# Questions and Answers on a Nanobody Interface with Acyl Carrier Protein

The target is acyl carrier protein, which carries growing acyl chains during fatty acid synthesis. The binder is a nanobody. Each chain is numbered sequentially from its first residue.

Target sequence: MPETIEERVLKVIAKTQRIPVETVTPQSSFEELGIDSMDSINILFDLESEFEVEIDDEQARHIRYVHEMIAGVTKLLEAKEKASQES

Starting nanobody: QVQLQESGGGLVQAGGSLRLSCAASGRTLSDYFMGWFRKAPGKEREFVAAIGKLGSRTYYADSVKGRFAFSRDNAKNTVYLQMNSLKPEDTAVYYCVASKGAGFRYPDADAYDYWGQGTQVTVSS

Backbone model:
Amino acid sequence: MPETIEERVLKVIAKTQRIPVETVTPQSSFEELGIDSMDSINILFDLESEFEVEIDDEQARHIRYVHEMIAGVTKLLEAKEKASQES
Amino acid sequence: QVQLQESGGGLVQAGGSLRLSCAASGRTLSDYFMGWFRKAPGKEREFVAAIGKLGSRTYYADSVKGRFAFSRDNAKNTVYLQMNSLKPEDTAVYYCVASKGAGFRYPDADAYDYWGQGTQVTVSS
């Protein structure tokens, strides 16, 4: 069974923050997880590597909750997949 | 394992420019986060810049932001650090660094498994 996008995002955050993956949920806030601005930058590096997407800094700046990041990555992957099907 | 070789260092007057190159052998750089660190005499190693595996995400130390530009050319298996408006304070040995980086942390020297031998940059007043 392939991992879901959600599962992969949770794992990336957990690895970057060096915390157990079970402590990271879609409902977690970045504040609750202790994610500061440096951590956010590292997470963006790791997410772009994991999913092979480019994440816009302006959109990412407004993210406060893990579920928002999951939704953003999902949308980018759906757009990427749709573009490849139309070509 | 990847082997890194810096080039392009040298002596330059303040306000001048240099372009550092770092070529890799053994493995393709496309699998690696890349960075630059520098070591000046009497100082600890200092983070300079990091670049993501796709090349679109870069991050710079505040001391060089706006003056340095980091880029990668995965087809040539090479990364570049364009250094403009150089200051005497930029004098250091510059190290090209690489990480495969599950859980990558850009400012931490121990996040990078591979280090070049370094290239000397000297900025005269």

None of these binders has been made or tested: the structures and the effects on binding are all computed predictions.

The modelled site centres on a helical stretch of the target where Met38, Ile41, Leu44 and Phe45 offer nonpolar surface. Acidic residues lie around it, among them Asp46, Glu48, Glu50 and Asp57, and a loop runs from Glu52 to Ile55. Basic Lys15 and Arg18 sit at another edge. The starting nanobody meets this surface with all three of its binding loops, CDR1, CDR2 and CDR3.

Each mutant below carries two substitutions and is compared with the incumbent, the best design so far.

## Mutant 1

**Problem.** Would you expect asparagine in place of Leu54 and leucine in place of Tyr59, both in CDR2, to help this binder engage the target?

**Solution.** No, the pair is predicted to hinder engagement, and the incumbent stays. The binder's Leu54 rests against target Glu52 and Val53; Asn54 only grazes Glu48 and Val53. Leu59 still covers Ile41 and Phe45, as Tyr59 did. Polar asparagine may suit Val53 less well, but the pair leaves each share unknown.

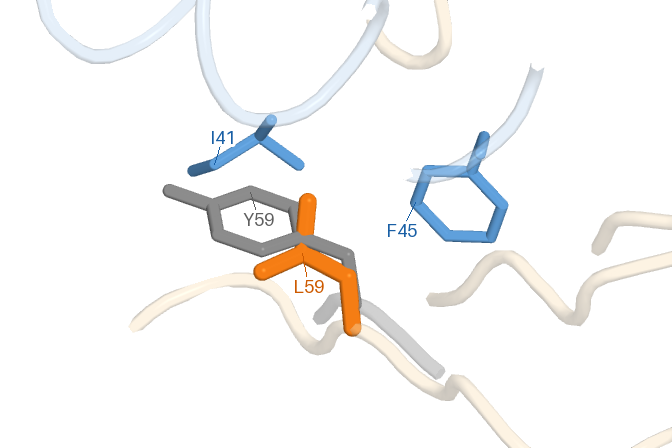
Leucine in place of Tyr59, near target Ile41 and Phe45, with the old side chain gray, the new one orange and target residues blue. Only one of the repeated predictions is pictured each time, with dashes for its possible hydrogen bonds; the description keeps to bonds found in a majority of the models.

## Mutant 2

**Problem.** How does proline in place of Phe33 (CDR1), with methionine in place of Tyr106 (CDR3), look for binding?

**Solution.** Promising: binding is predicted to improve, and both substitutions carry forward. Pro33 gives up Phe33's contact with target Phe45 and merely brushes Ser49. Met106 keeps everything Tyr106 had: Met38, Ile41, Asn42, Phe45 and a backbone hydrogen bond to Asn42. Nearby, the binder's Ala50 now meets Phe45, and Lys53 reaches Glu52 and the backbone of Ser49, while Arg105 loses its salt bridge with Asp39. Methionine is nonpolar, which plausibly suits this patch, though the gain belongs to the pair.

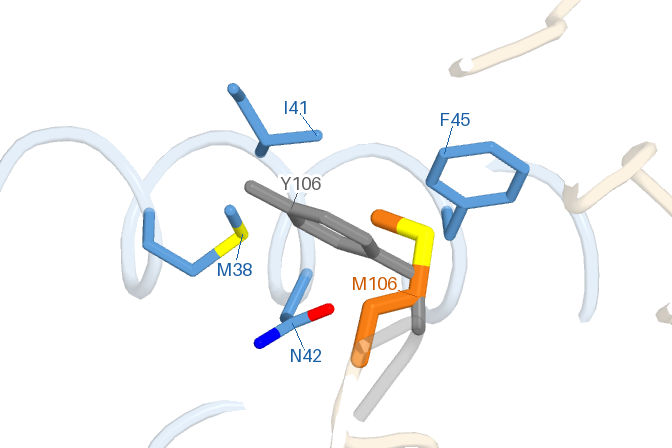
Methionine in place of Tyr106, with target Met38, Ile41, Asn42 and Phe45.

## Mutant 3

**Problem.** Is glycine in place of Ser56, together with asparagine in place of Arg57, likely to strengthen binding? Both sit in CDR2.

**Solution.** No, it probably weakens binding, and by a large margin; the incumbent stays. Ser56 hardly meets target Glu54, but Arg57 lies along Leu44, Phe45 and Glu48, forms salt bridges with Glu48 and Asp57, and hydrogen-bonds to the backbone of Ile55. The mutant's placement is too uncertain to read new contacts. Uncharged asparagine cannot form those salt bridges, a likely part of the loss.

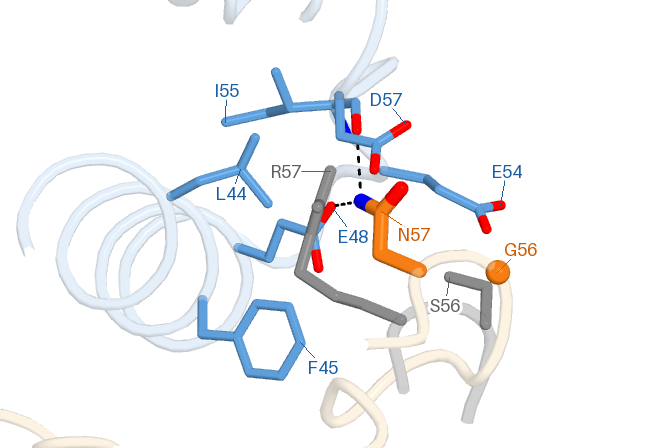
Asparagine in place of Arg57 and glycine in place of Ser56, near target Leu44, Phe45, Glu48, Glu54, Ile55 and Asp57.

## Mutant 4

**Problem.** May I ask you to tell me whether the mutant with lysine in place of Ala102 and tyrosine in place of Pro107, both in CDR3, binds the target less or more avidly than the incumbent?

**Solution.** More avidly, by prediction, so both substitutions carry forward. Ala102 sits against target Lys15; Lys102 instead makes a backbone hydrogen bond to Arg18, as does neighbouring Gly103. Pro107 has no lasting contact, whereas Tyr107 covers Met38. Met106 lets go of Asn42. The added aromatic surface on Met38 may help, but the two changes are not separated.

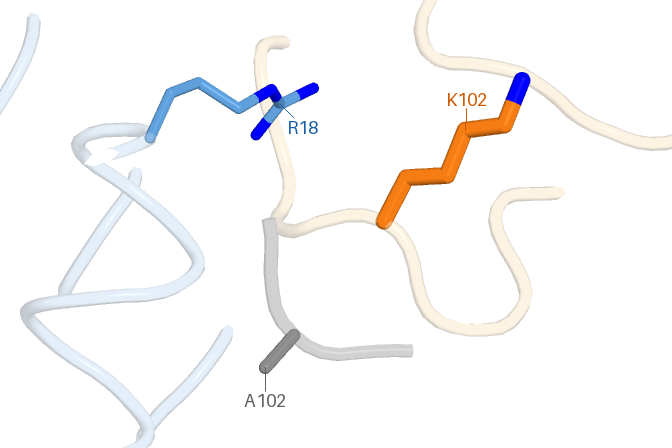
Lysine in place of Ala102, near target Arg18, with the old binder laid onto the new pose.

## Mutant 5

**Problem.** Is the mutant with arginine in place of Lys100 and glutamate in place of Asp108, both in CDR3, going to bind the target worse?

**Solution.** Yes, far worse, according to the prediction; the incumbent stays. Neither original residue holds a lasting contact, and Arg100 finds none. Glu108 gains a salt bridge with target Arg18, yet Lys102 and Gly103 lose their backbone hydrogen bonds to that residue, and Phe104's backbone bond moves from Asp46 to Asn42. The disturbed loop may matter more than the new charge pair.

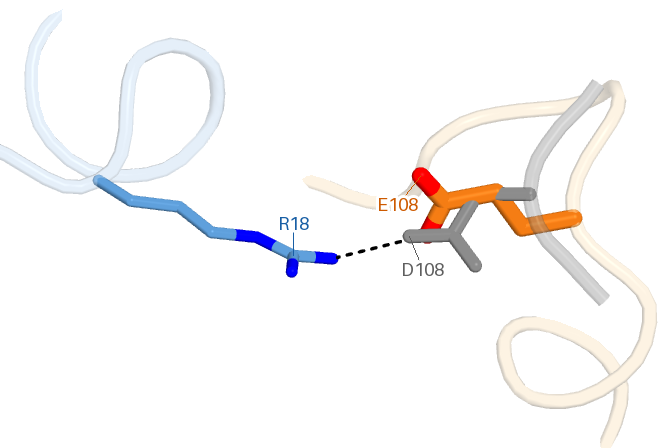
Glutamate in place of Asp108, near target Arg18.

## Mutant 6

**Problem.** Would you expect arginine in place of Gly103 and proline in place of Tyr107, both in CDR3, to help this binder engage the target?

**Solution.** No, it is expected to hinder engagement, and the incumbent stays. Arg103 reaches target Asp46 and forms a salt bridge with Glu50, but the backbone bonds from positions 102 and 103 to Arg18 disappear. Pro107 leaves Met38 uncovered, and Met106 trades Met38 and Ile41 for Asn42. Lost nonpolar contact may outweigh the added salt bridge.

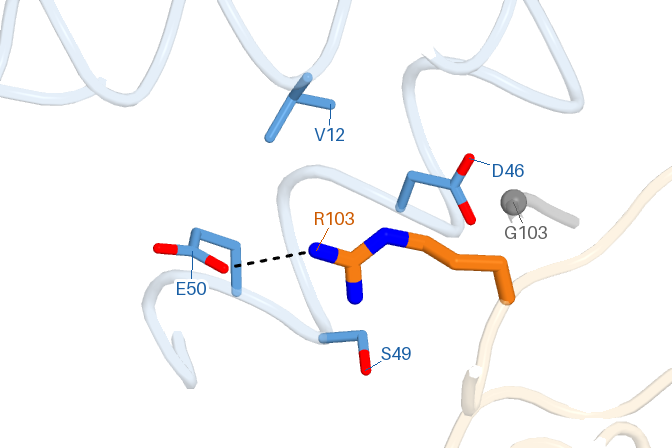
Arginine in place of Gly103, near target Val12, Asp46, Ser49 and Glu50, with the old binder laid onto the new pose.

## Mutant 7

**Problem.** How does lysine in place of Arg57 (CDR2), with leucine in place of Gly101 (CDR3), look for binding?

**Solution.** Poor; binding is predicted to deteriorate greatly, so the incumbent stays. Arg57 holds its salt bridges to target Glu48 and Asp57 and its bond to Ile55's backbone, while Gly101 just touches Lys15. No dependable arrangement emerges for the mutant. Lysine keeps the positive charge, so charge alone may not be enough at position 57, although Leu101 could also be at fault.

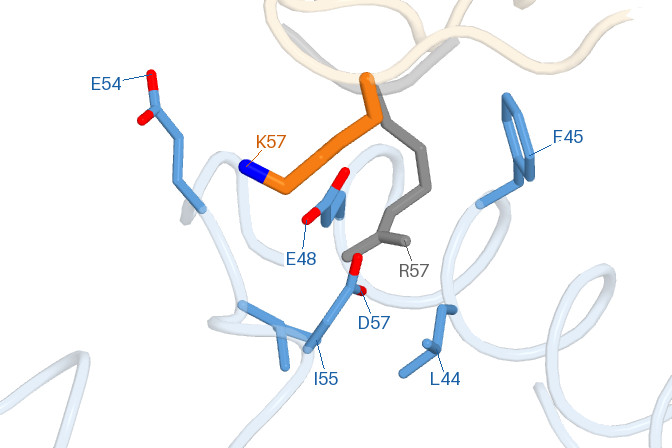
Lysine in place of Arg57, laid onto the earlier design's pose, near target Leu44, Phe45, Glu48, Glu54, Ile55 and Asp57.

## Mutant 8

**Problem.** Is glycine in place of Ala50, together with asparagine in place of Tyr59, likely to strengthen binding? Both are in CDR2.

**Solution.** No, it probably weakens binding severely; the incumbent stays. Ala50 rests on target Phe45, which Gly50 scarcely reaches. Tyr59 covers Met38, Ile41 and Phe45; Asn59 keeps the last two only. Met106 also withdraws from Met38 and Ile41. Smaller, more polar side chains probably cover this nonpolar patch less well.

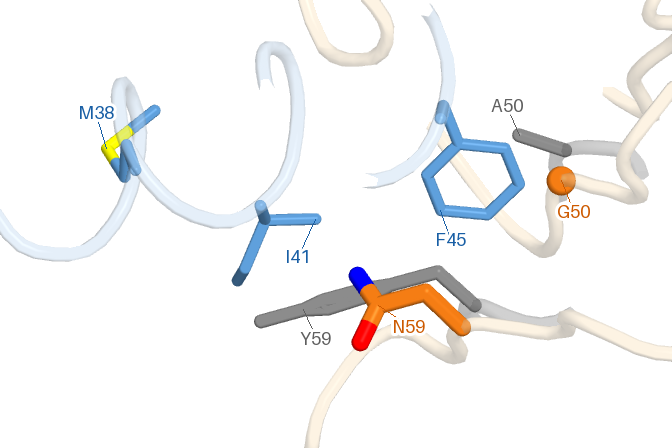
Asparagine in place of Tyr59 and glycine in place of Ala50, near target Met38, Ile41 and Phe45.

## Mutant 9

**Problem.** May I ask you to tell me whether the mutant with asparagine in place of Arg57 (CDR2) and arginine in place of Lys102 (CDR3) binds the target less or more avidly than the incumbent?

**Solution.** Much less avidly, by prediction; the incumbent stays. At stake are Arg57's salt bridges with target Glu48 and Asp57 and Lys102's backbone bond to Arg18. The mutant's pose is not reliable enough to show what replaces them. Loss of charge at position 57 is a plausible contributor, but Arg102 is not cleared.

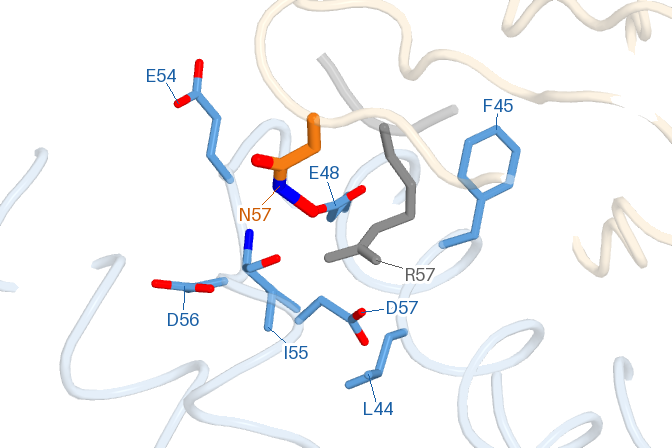
Asparagine in place of Arg57, near target Leu44, Phe45, Glu48, Glu54, Ile55, Asp56 and Asp57.

## Mutant 10

**Problem.** Is the mutant with arginine in place of Tyr59 (CDR2) and methionine in place of Phe104 (CDR3) going to bind the target worse?

**Solution.** Yes, far worse, as modelled; the incumbent stays. Tyr59 covers target Met38, Ile41 and Phe45. Phe104 also lies on Phe45 and makes a backbone hydrogen bond to Asp46. The new contacts cannot be read with confidence. A charged arginine among those nonpolar residues is a likely handicap, while Met104's share stays open.

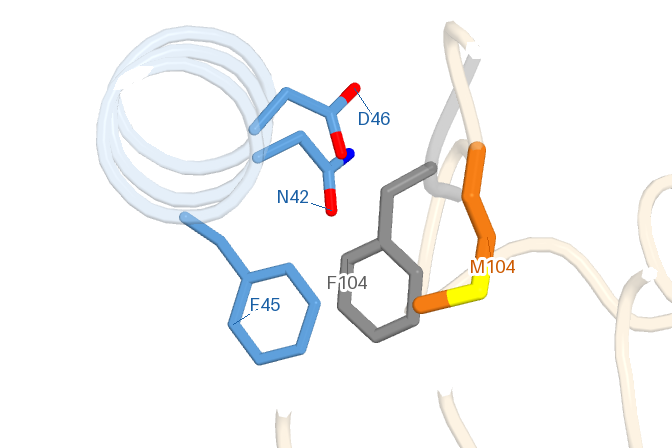
Methionine in place of Phe104, near target Asn42, Phe45 and Asp46.

## Mutant 11

**Problem.** Would you expect isoleucine in place of Leu54 (CDR2) and asparagine in place of Arg105 (CDR3) to help this binder engage the target?

**Solution.** No, it is predicted to hinder engagement badly, and the incumbent stays. Leu54 sits against target Glu52 and Val53. Arg105 lies along Arg18 despite their like charges, so removing its charge might have seemed harmless. The mutant has no trustworthy placement, and the old contacts do not explain so large a drop.

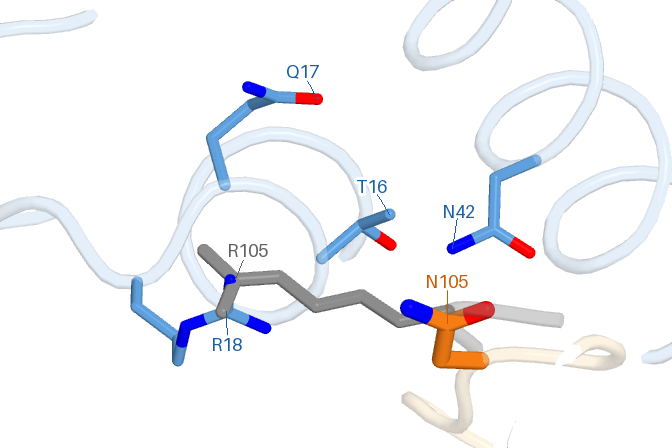
Asparagine in place of Arg105, near target Thr16, Gln17, Arg18 and Asn42.

## Mutant 12

**Problem.** How does tyrosine in place of Gly103, with arginine in place of Met106, look for binding? Both are in CDR3.

**Solution.** Poor; binding is predicted to deteriorate greatly, and the incumbent stays. Tyr103 gains target Val12, Lys15 and Asp46 and a hydrogen bond to Glu50. Arg106 keeps Phe45 and the backbone bond to Asn42 and adds a salt bridge with Asp46, but abandons Met38 and Ile41. In CDR2, Ala50 leaves Phe45 and Lys53 leaves Ser49. Charge probably suits the Met38 and Ile41 surface poorly.

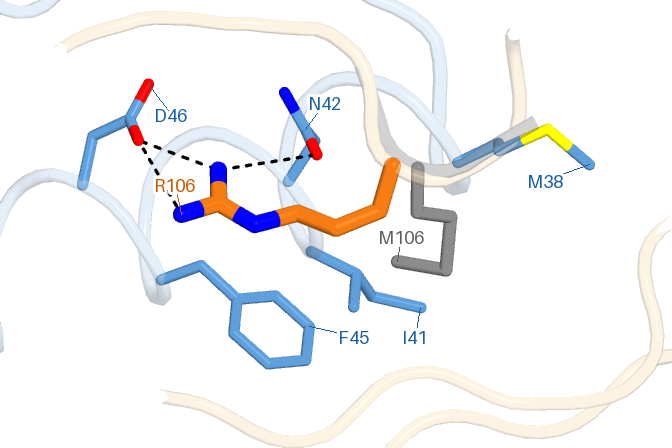
Arginine in place of Met106, near target Met38, Ile41, Asn42, Phe45 and Asp46.

## Mutant 13

**Problem.** Is tyrosine in place of Leu54 (CDR2), together with glutamate in place of Gly101 (CDR3), likely to strengthen binding?

**Solution.** No, it probably weakens binding by a wide margin; the incumbent stays. Leu54 touches target Glu52 and Val53, and Gly101 skims Lys15. Neither new side chain can be placed reliably, so the contacts leave the cause open.

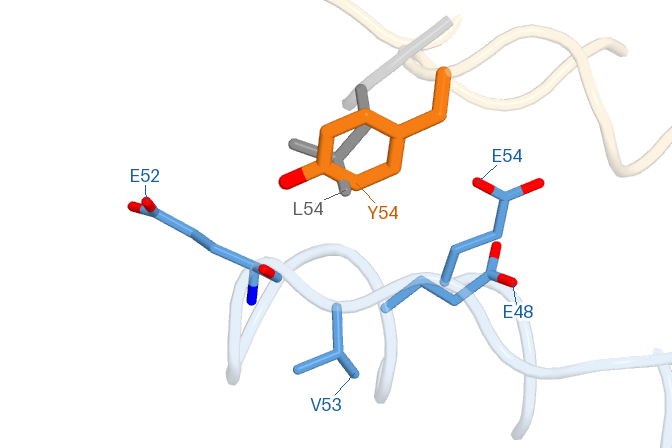
Tyrosine in place of Leu54, near target Glu48, Glu52, Val53 and Glu54.

## Mutant 14

**Problem.** May I ask you to tell me whether the mutant with serine in place of Phe104 and aspartate in place of Tyr107, both in CDR3, binds the target less or more avidly than the incumbent?

**Solution.** Far less avidly, by prediction; the incumbent stays. Ser104 loses Phe104's cover of target Phe45 and its backbone bond to Asp46. Asp107 only skims Met38 and Asn42. Tyr59 leaves Phe45 too, and the backbone bonds to Arg18 vanish. Pro33 reaches Phe45 and Arg105 pairs with Asp39, without rescuing the prediction. Two aromatic side chains replaced by small polar ones likely leave nonpolar surface poorly covered.

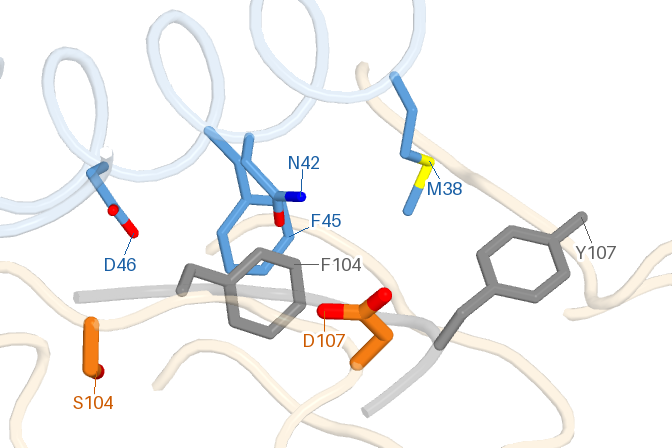
Serine in place of Phe104 and aspartate in place of Tyr107, near target Met38, Asn42, Phe45 and Asp46.

## Mutant 15

**Problem.** Is the mutant with histidine in place of Ala50 and asparagine in place of Arg57, both in CDR2, going to bind the target worse?

**Solution.** Yes, far worse, by prediction; the incumbent stays. His50 still meets target Phe45. Asn57 keeps Phe45, a hydrogen bond to Glu48 and one to Ile55's backbone, but both salt bridges are gone. Lys102 gains a salt bridge with Glu50, while the backbone bonds to Arg18 are lost. The missing charge at position 57 is a plausible cause, with His50 a possible partner.

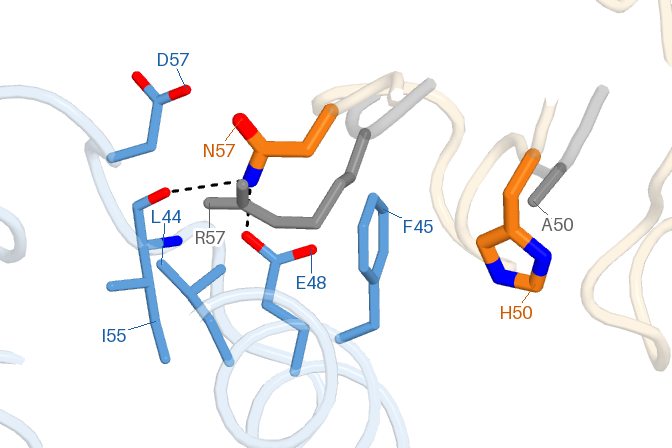
Asparagine in place of Arg57 and histidine in place of Ala50, near target Leu44, Phe45, Glu48, Ile55 and Asp57.

## Mutant 16

**Problem.** Would you expect methionine in place of Pro33 (CDR1) and serine in place of Ala111 (CDR3) to help this binder engage the target?

**Solution.** Yes, it is predicted to help, and both substitutions carry forward. Pro33 scarcely meets target Ser49; Met33 covers both Phe45 and Ser49. Position 111 just touches Arg18 before and after. Lys102 and Gly103 gain backbone bonds to Asp46, though Met106 gives up Met38 and Ile41. Methionine's longer nonpolar side chain may account for some of the gain.

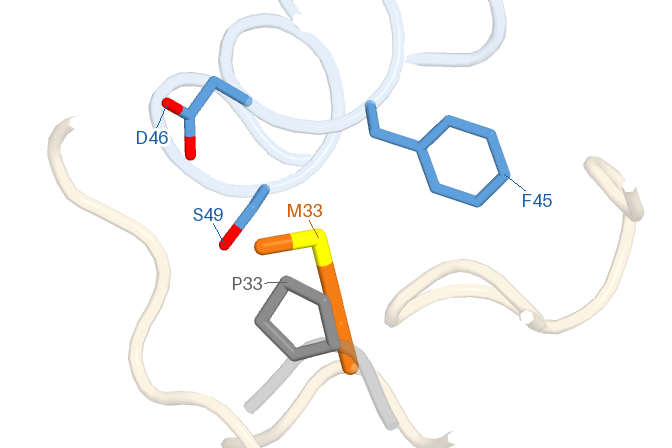
Methionine in place of Pro33, near target Phe45, Asp46 and Ser49.

## Mutant 17

**Problem.** How does asparagine in place of Ser56, with isoleucine in place of Tyr59, look for binding? Both are in CDR2.

**Solution.** Poor; binding is predicted to deteriorate greatly, and the incumbent stays. Asn56 keeps target Glu54 and adds a hydrogen bond to Glu48. Ile59 retains Ile41 and Phe45 but loses Tyr59's contact with Met38, while Met106 regains Ile41. Losing the aromatic ring may hurt, yet these modest shifts do not fully explain the size of the drop.

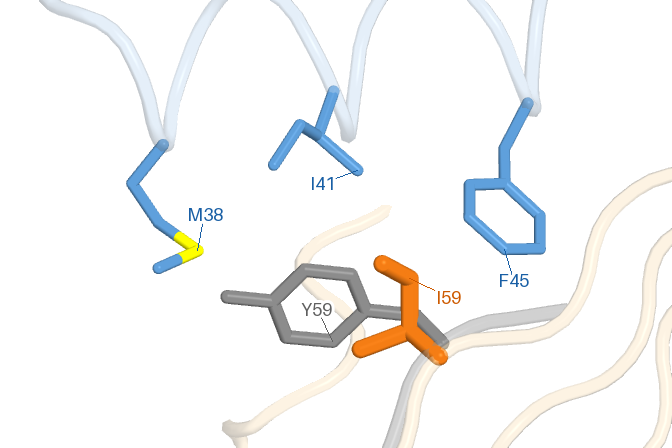
Isoleucine in place of Tyr59, near target Met38, Ile41 and Phe45.

## Mutant 18

**Problem.** Is threonine in place of Lys53, together with proline in place of Thr58, likely to strengthen binding? Both are in CDR2.

**Solution.** No, it probably weakens binding strongly; the incumbent stays. Lys53 forms a salt bridge with target Glu52 and hydrogen-bonds to Ser49's backbone; Thr53 merely brushes Ser49. Pro58 drops Thr58's faint touch on Phe45. Met33, Ala50 and Leu54 each lose a contact, though Met106 regains Ile41 and Asn42. Short, uncharged threonine cannot replace the salt bridge, a likely part of the cost.

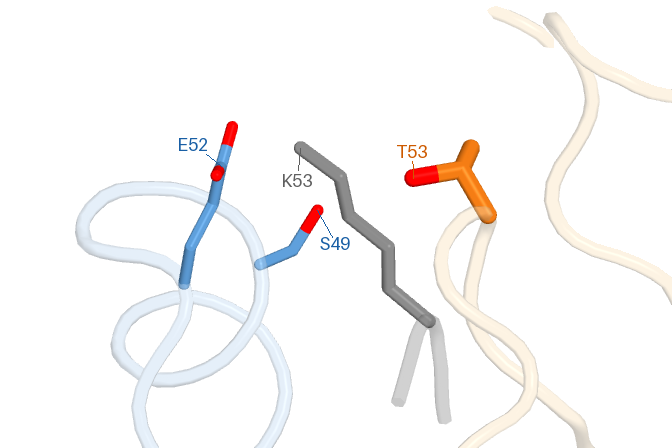
Threonine in place of Lys53, near target Ser49 and Glu52.

## Mutant 19

**Problem.** May I ask you to tell me whether the mutant with lysine in place of Tyr107 and serine in place of Ala109, both in CDR3, binds the target less or more avidly than the incumbent?

**Solution.** About equally avidly, by prediction, so the incumbent stays. Lys107 still lies against target Met38, and position 109 has no lasting contact either way. Met106 regains Met38, and Phe104 meets Asp46. Lysine's long carbon chain may cover Met38 well enough to stand in for tyrosine.

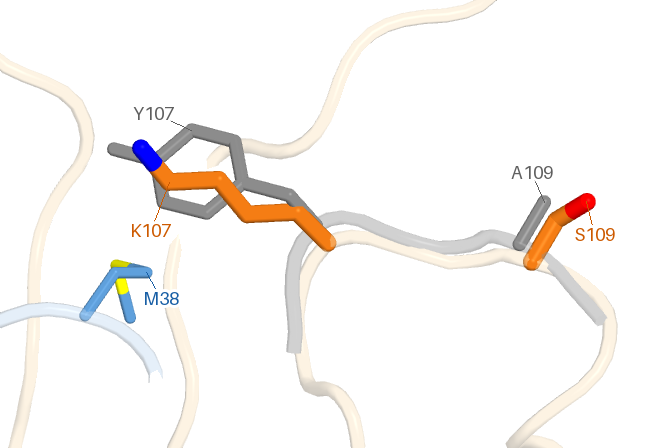
Lysine in place of Tyr107 and serine in place of Ala109, near target Met38.

## The Final Design

The best design is mutant 16, predicted to bind far better than the starting nanobody.

Final nanobody: QVQLQESGGGLVQAGGSLRLSCAASGRTLSDYMMGWFRKAPGKEREFVAAIGKLGSRTYYADSVKGRFAFSRDNAKNTVYLQMNSLKPEDTAVYYCVASKGKGFRMYDADSYDYWGQGTQVTVSS

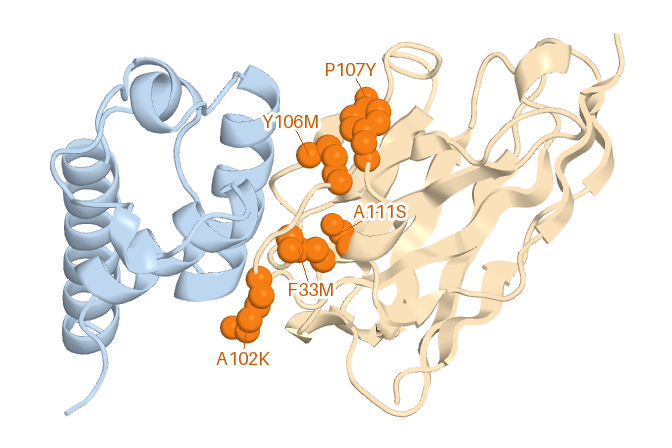
The whole final complex, with the target pale blue, the binder pale orange and the side chains that differ from the start shown as orange spheres.

## What This Target Wants from a Binder

The predictions favor nonpolar cover over target Met38, Ile41 and Phe45. Tyrosine at binder position 59 and phenylalanine at 104 are best kept: every replacement tried there fared worse, though always alongside another change. Methionine suits positions 33 and 106, while arginine at 106 came with a large loss. Position 107 favors a side chain long enough to cover Met38; tyrosine and lysine look interchangeable, while proline and aspartate accompanied losses.

Around this patch, the target's acidic residues favor positive charge in the right places. Arg57 is the clearest case: asparagine failed with three different partners, and lysine failed in its single, paired trial. Lys53, facing Glu52, also appears worth keeping. Yet new salt bridges at positions 103, 106 and 108 did not prevent predicted losses, so charge is a poor trade for nonpolar cover or a settled CDR3.

Leu54 and Ala50 also look best left alone, as do Gly101 and Gly103, but paired changes keep their individual importance uncertain.